# Binding around a tryptophan on a bacterial amidohydrolase

A tryptophan stands out at this site on our target, a bacterial amidohydrolase. It shares a helix with a tyrosine, and a nearby loop carries two glutamates. Its partner is a 92-residue helical minibinder. All structures and outcomes here are computed predictions, and none comes from an assay.

Target sequence: MAQKPQFYPEEIERLRQAWQEMMQRRSEGIGSAWGDHYKLVAILRDCGVDAEFESSSQVENYVEHVITYGEAPDIY

Starting binder: SLFGFSEEQLEDYSKMADLAISMARRAKDRKKLLQELAEDAVSMGEDEAKMILIIAAKKYGLASEEEILGLKSPQEIKDAIIKIFDKAAAQQ

The predicted pose of the binder on its target:
């Protein structure tokens, strides 16, 4: 499947909520990067995104771009 | 279940293992990635780290549950994670 260029508002909100929960856990010193990132990727897959990631920072960069601009990034 | 984890927790651990293997396959520096993941896993807890490791090891036929349960220290667990996930990534 080709990479998804735009996201529905409900998809963006779902990613934003997961992002906020990740940031809250990080601020409290709990959770794990590995655990949080798989949850973000799972939501991306549910949204129809099949992008592959080489690192944890790529996962965060991708999701941050989508929740900020409403579209998949060209580079992440 | 082993260590008393719920079915939902086990599914989460299975998905975490899948992500790590997928990322390790594509990583520019696989060993560095796996060192970071190993640290993260042990910081969650030794039982949690062992469970994730068991799931990956069984899936790829790389070690028995007994072998992993026999690991005695956080460093042994980290070393095993790096070794087993490296081998799993290489199989695809």
């Amino acid at each position: 499947m080709a990479q998804k260029p735009q996201f529905y508002p409900e998809e963006i909100e779902r990613l934003r909520q997961a992002w906020q929960e990740m940031m809250q856990r990080r601020s409290e010193g709990i959770g794990s990067a590995w655990g949080d990132h798989y949850k973000l990727v799972a939501i991306l897959r549910d949204c129809g995104v099949d992008a592959e990631f080489e690192s944890s920072s790529q996962v965060e960069n991708y999701v941050e771009h989508v929740i900020t601009y409403g579209e998949a990034p060209d580079i992440y | 279940s082993l260590f008393g984890f719920s079915e939902e927790q086990l599914e989460d651990y299975s998905k975490m293992a899948d992500l790590a293997i997928s990322m390790a396959r594509r990583a520019k520096d696989r060993k560095k990635l796996l060192q970071e993941l190993a640290e993260d896993a042990v910081s969650m807890g030794e039982d949690e780290a062992k469970m994730i490791l068991i799931i990956a090891a069984k899936k790829y036929g790389l070690a028995s549950e007994e072998e992993i349960l026999g690991l005695k220290s956080p460093q042994e667990i980290k070393d095993a994670i790096i070794k087993i996930f490296d081998k799993a990534a290489a199989q695809q």

At the start, binder Met16, Ala20, Leu37, Ala41, Ile52 and Phe85 surround target Trp34. The binder's first helix also runs past target Tyr38 and the loop from Glu52 to Ser55. Each round changes the parent, meaning the best binder so far, and is judged against it.

## The tryptophan pocket and its rim

Problem 1. Quick sanity check on lysine 15 to tyrosine, aspartate 40 to leucine and phenylalanine 85 to isoleucine: predicted gain, loss, or wash?

Solution. A large loss, with no reliable bound arrangement. In the parent, Lys15 rests on target Tyr38 and Phe85 on target Trp34, while Asp40, in helix 2, hydrogen-bonds to target Ser32 and the backbone of Ala33 and Trp34. Leucine's side chain cannot make those bonds, though any of the changes could contribute.

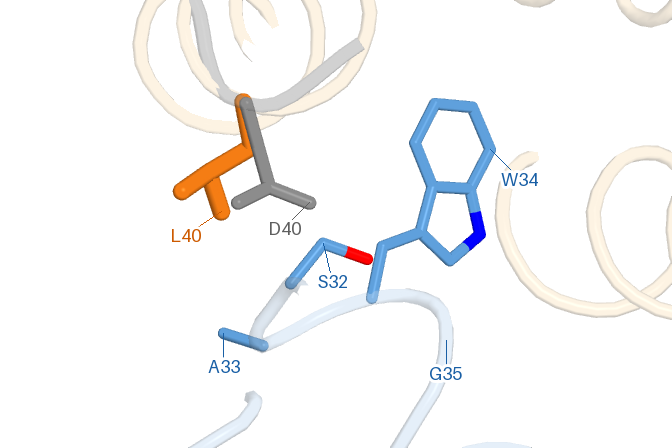
Aspartate 40 (gray) to leucine (orange), laid onto the parent's pose, with target Ser32, Ala33, Trp34 and Gly35 in blue. In every panel, a dashed line is a polar contact in that particular model; the text counts only contacts that most of the models share.

Problem 2. Can you tell me whether predicted binding gets worse or better with aspartate 12 to asparagine, leucine 37 to valine and isoleucine 52 to threonine?

Solution. Much worse, most likely, and the binder's placement becomes uncertain. The parent's Asp12 hydrogen-bonds to target Tyr38, and its Leu37 and Ile52 meet target Trp34 from helices 2 and 3. Shrinking both, and making one polar, may loosen the pocket.

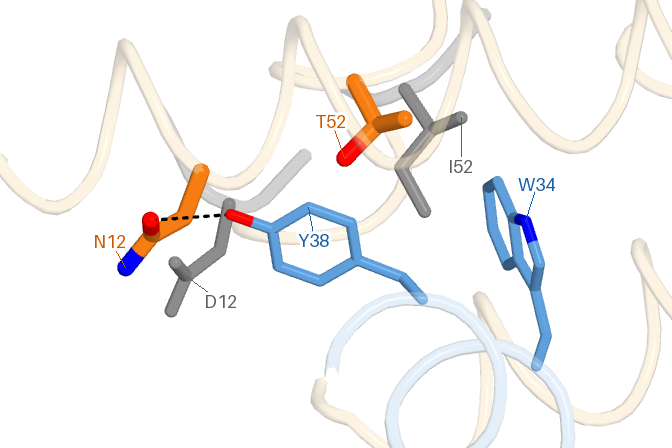
Aspartate 12 to asparagine and isoleucine 52 to threonine, with target Trp34 and Tyr38.

Problem 3. Consider alanine 27 to serine with methionine 51 to glutamate. Does the pair raise, lower, or preserve modelled binding?

Solution. It raises it, and both changes carry forward. Binder position 27, in a loop, grazes target Glu54 before and after, and position 51, in helix 3, has no lasting target contact either way. The contacts do not explain the gain.

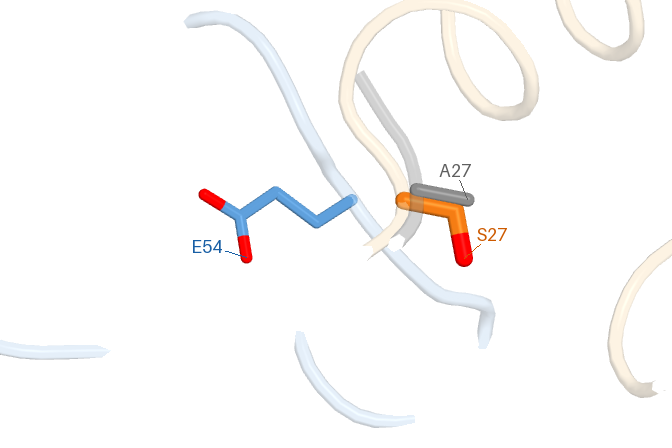
Alanine 27 to serine, with target Glu54.

Problem 4. What is the expected affinity change for leucine 19 to phenylalanine with leucine 37 to phenylalanine?

Solution. A decrease, so the parent stays. Binder Phe19 keeps leucine's contacts with target His37, Tyr38 and Val41 and adds Trp34, which binder Phe37 still touches. Other contacts appear, including a salt bridge from binder Asp12 to target Lys39. Yet target Trp34 loses its backbone hydrogen bond with binder Met16 and its packing with binder Ala41. The larger rings may disturb how the tryptophan sits.

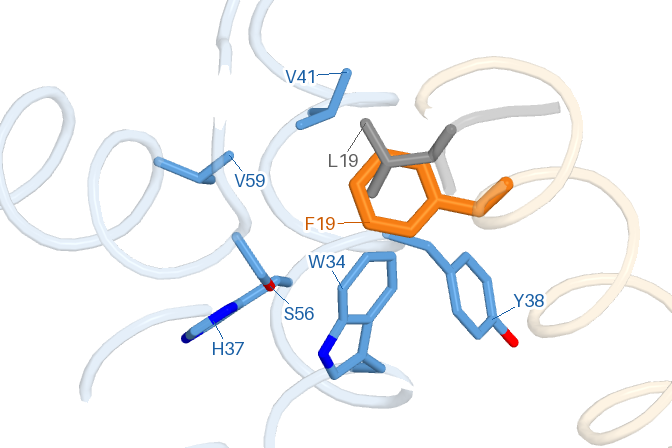
Leucine 19 to phenylalanine, with target Trp34, His37, Tyr38 and Val41.

Problem 5. Quick check on serine 22 to asparagine, leucine 37 to tryptophan and aspartate 40 to leucine: computed gain, loss, or wash?

Solution. A heavy loss, with no convincing complex. The parent's Ser22 hydrogen-bonds to target Glu52, and its Leu37 and Asp40 both meet target Trp34. Crowding the pocket while removing aspartate's hydrogen bonds is a plausible cause.

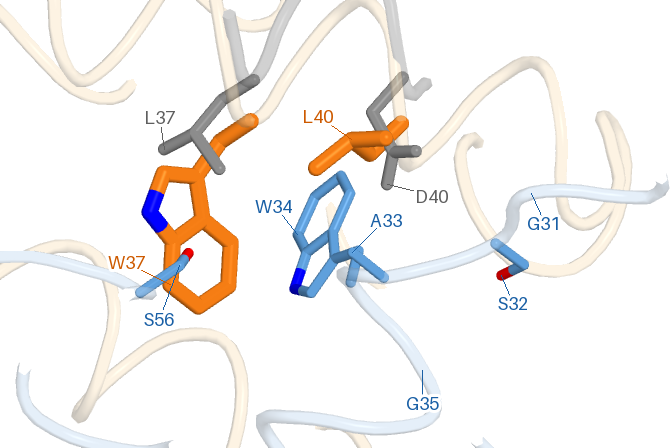
Aspartate 40 to leucine and leucine 37 to tryptophan, with target Ser32, Ala33 and Trp34.

## The first helix and its neighbors

Problem 6. Is predicted binding worse or better with aspartate 12 to leucine, alanine 20 to asparagine and arginine 26 to valine?

Solution. Far worse, most likely, and the binder cannot be placed reliably. Along the parent's first helix, Asp12 meets target Tyr38, Ala20 lies against target Trp34, and Arg26 forms a salt bridge with target Glu52. Asparagine may be too large and polar for alanine's space, and valine cannot pair with a charge.

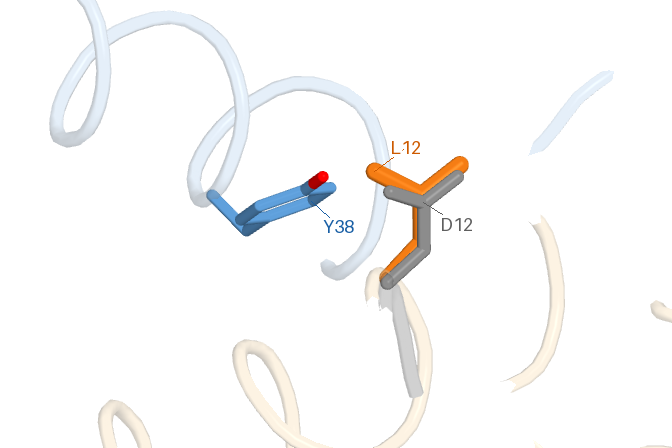
Aspartate 12 to leucine, laid onto the parent's pose, with target Tyr38.

Problem 7. Consider lysine 15 to aspartate with aspartate 40 to serine. Does this raise, lower, or preserve predicted binding?

Solution. It lowers it sharply. Binder Asp15 gains a hydrogen bond to target Tyr38, and binder Ser40 keeps aspartate's hydrogen-bond partners. However, the serine no longer packs against target Ser32 and Ala33, and binder Met23 leaves target Phe53. Hydrogen bonds alone seem insufficient, so fit or charge may matter too.

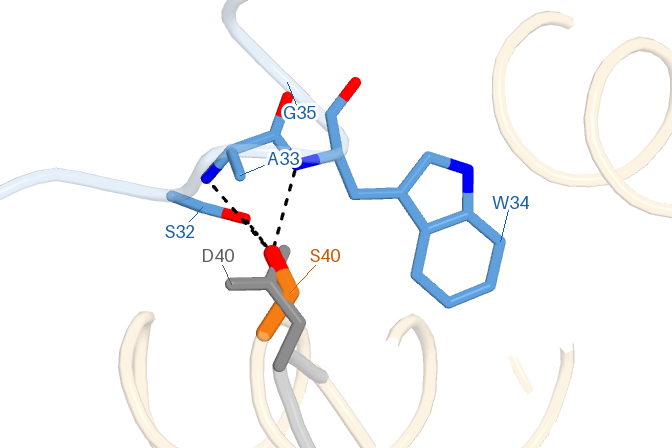
Aspartate 40 to serine, with target Ser32, Ala33, Trp34 and Gly35.

Problem 8. What affinity change is expected for aspartate 12 to isoleucine, lysine 15 to glycine and serine 73 to threonine?

Solution. An increase, and all three join the parent. Binder Ile12 lies against target Tyr38 without aspartate's hydrogen bond, while binder Gly15 only brushes the tyrosine that lysine leaned on. Loop position 73 has no stable target contact before or after. A nonpolar neighbor may suit the aromatic ring, but no change is tested alone.

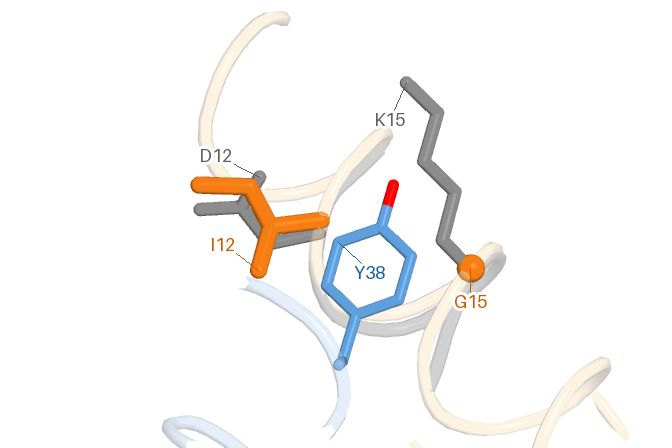
Aspartate 12 to isoleucine and lysine 15 to glycine, with target Tyr38.

Problem 9. Quick sanity check on serine 22 to asparagine with phenylalanine 85 to alanine: predicted gain, loss, or wash?

Solution. A loss. In this parent, Ser22 skims target Phe53, and Phe85 reaches target Trp34 from helix 5. Neither replacement stays in contact with the target. Cutting a phenyl ring back to a methyl group probably leaves a gap in the pocket, although the asparagine may share the blame.

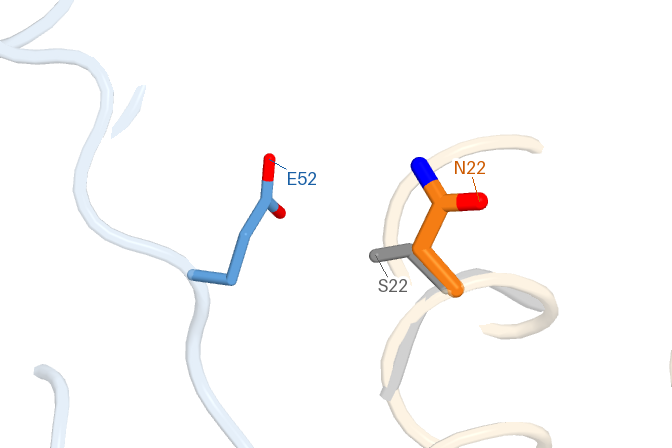
Serine 22 to asparagine, with target Glu52.

Problem 10. Can you tell me, please, whether modelled binding gets worse or better with methionine 16 to valine and aspartate 40 to valine?

Solution. Much worse, most likely, with no dependable pose. The parent's Met16 stretches across target Trp34, Gly35 and Tyr38, and its Asp40 hydrogen-bonds to the start of that helix. Short, branched valine offers neither methionine's reach nor aspartate's oxygens, which could account for the drop.

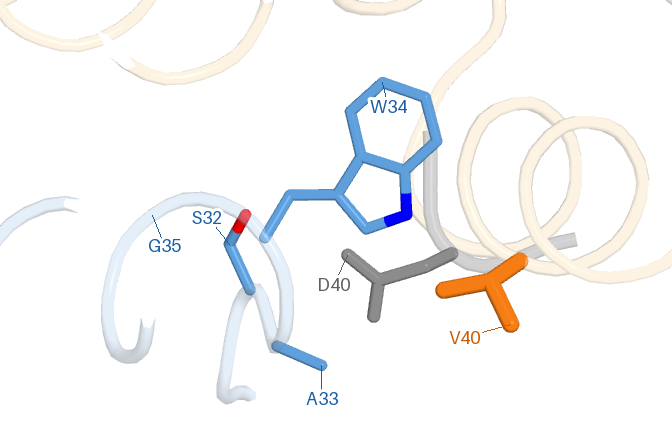
Aspartate 40 to valine, with target Ser32, Ala33, Trp34 and Gly35.

Problem 11. Consider glycine 15 to tryptophan, methionine 23 to leucine and leucine 37 to isoleucine. Do they raise, lower, or preserve computed binding?

Solution. They lower it greatly, leaving the docking uncertain. The parent's Met23 lies along target Phe53, Glu54 and Ser55, and its Leu37 touches target Trp34. Both replacements stay hydrophobic, so their altered shapes may be at fault, as may the new bulk beside target Tyr38.

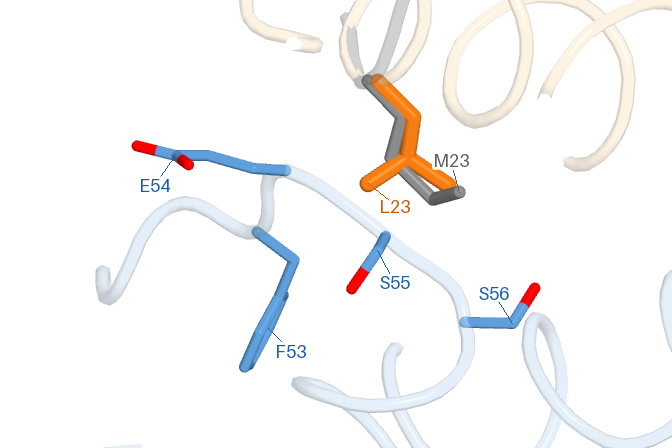
Methionine 23 to leucine, laid onto the parent's pose, with target Phe53, Glu54, Ser55 and Ser56.

Problem 12. What is the expected affinity change for leucine 19 to isoleucine, alanine 20 to lysine and aspartate 40 to asparagine?

Solution. A large decrease. Binder Ile19 still meets target Tyr38 and Val41, and binder Lys20 stays on target Trp34 while adding a hydrogen bond to the target's Ala33 backbone. But binder Asn40 loses aspartate's hydrogen bonds, and binder Met16 loses its backbone bond with target Trp34. The long lysine may shift the fit, or a neutral amide may substitute poorly for a carboxylate.

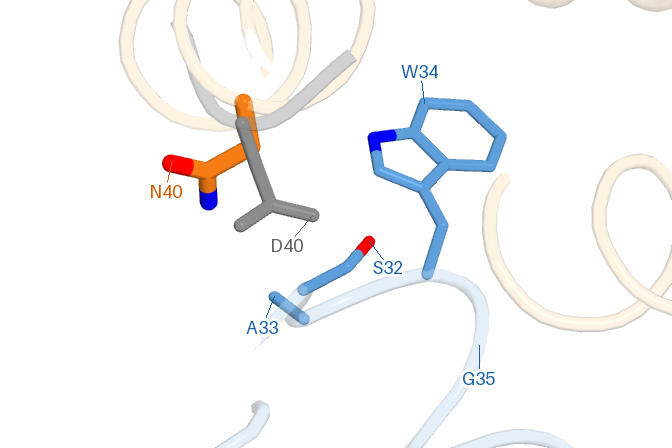
Aspartate 40 to asparagine, with target Ser32, Ala33, Trp34 and Gly35.

## Beside the glutamate loop

Problem 13. Quick check on serine 22 to alanine with serine 27 to tyrosine: modelled gain, loss, or wash?

Solution. A large loss, and no trustworthy complex emerges. The parent's Ser22 and Ser27 only graze target Phe53 and Glu54, respectively. Tyrosine might crowd that loop, but such light contacts do not explain so steep a fall.

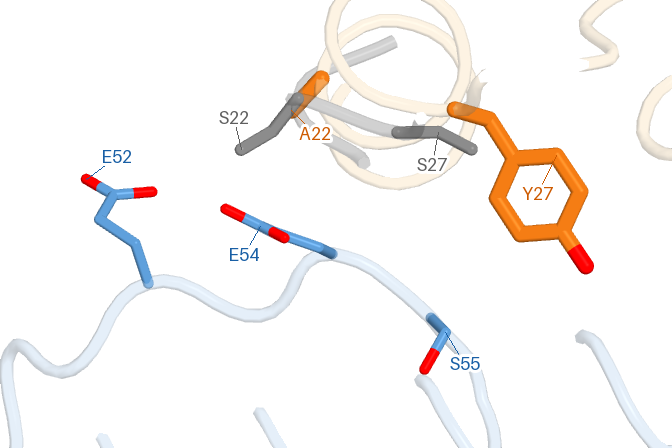
Serine 27 to tyrosine and serine 22 to alanine, with target Glu52, Glu54 and Ser55.

Problem 14. Does predicted binding get worse or better with arginine 26 to asparagine and leucine 37 to phenylalanine?

Solution. Most likely neither, so the parent stays. Binder Asn26 trades packing against target Glu52 for a hydrogen bond, and binder Phe37 remains on target Trp34. Binder Leu19 gains target Trp34 and His37, while binder Ile12 and Met16 leave target Tyr38. These shifts may cancel. Phenylalanine appears tolerable at 37 here, which casts some suspicion on position 19 in round 4.

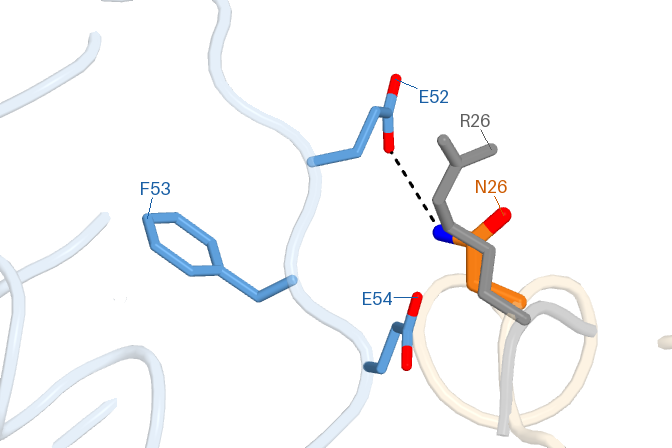
Arginine 26 to asparagine, with target Glu52, Phe53 and Glu54.

## Around the target's aromatic helix

Problem 15. Consider aspartate 29 to asparagine, glycine 45 to proline and alanine 49 to leucine. Do they raise, lower, or preserve predicted binding?

Solution. They raise it, and all three are kept. Binder loop positions 29 and 45 have no lasting target contact, and Leu49, in helix 3, now just reaches target Trp34. Binder Leu19, Leu33 and Ser43 gain contacts with target His37, Ser55 and Gly31, respectively, though binder Asp40 loses its hydrogen bond to the target's Trp34 backbone. The benefit may be indirect, perhaps a stiffer loop or a fuller core.

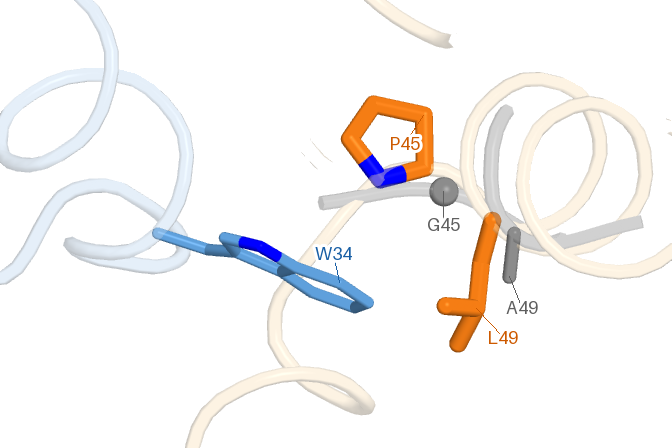
Alanine 49 to leucine and glycine 45 to proline, with target Trp34.

Problem 16. What affinity change is expected for isoleucine 12 to leucine with leucine 19 to alanine?

Solution. A large decrease, with no well-defined pose. The parent's Ile12 touches target Tyr38, and its Leu19 spans target His37, Tyr38 and Val41. Alanine is probably too short to cover that patch, though position 12 may contribute.

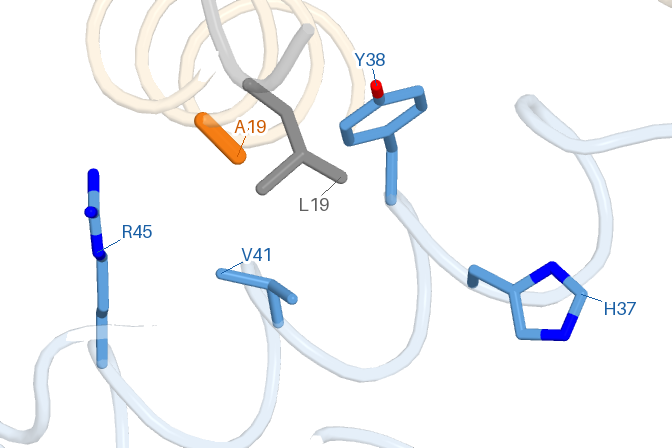
Leucine 19 to alanine, with target His37, Tyr38, Val41 and Arg45.

## The whole interface

The best design comes from round 15 and also carries the changes from rounds 3 and 8. It is predicted to bind far better than the start, with a confidently modelled interface.

Final binder: SLFGFSEEQLEIYSGMADLAISMARRSKNRKKLLQELAEDAVSMPEDELKEILIIAAKKYGLASEEEILGLKTPQEIKDAIIKIFDKAAAQQ

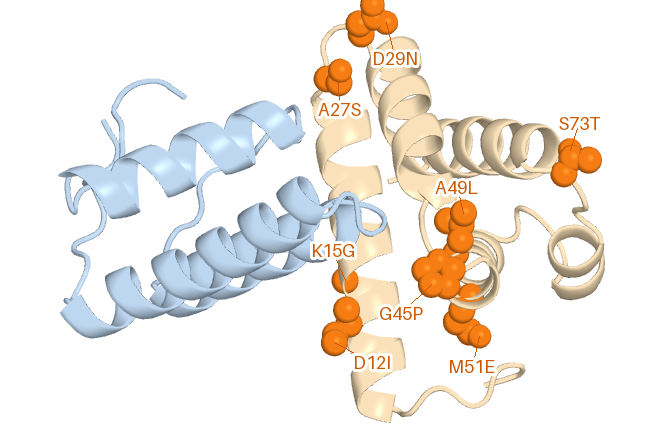
The final complex, with the target pale blue, the binder pale orange and side chains that differ from the start as orange spheres.

What does this target want? The predictions favor a fitted nonpolar pocket for its Trp34, built from binder Met16, Leu37, Met44, Ile52 and Phe85, with small alanines at 20 and 41. They favor aspartate at binder position 40, whose negative charge plausibly suits the exposed backbone amides at the start of the target helix. Every variant replacing it fares far worse, although always alongside other changes.

Along the binder's first helix, they favor Ile12 paired with Gly15 beside target Tyr38, a medium-sized leucine at 19, flexible Met23 against the target's glutamate loop, and polar side chains at 22 and 26 facing target Glu52. They argue against hollowing out the pocket, putting larger polar residues at 20, or accepting extra contacts at the expense of the fit around the tryptophan.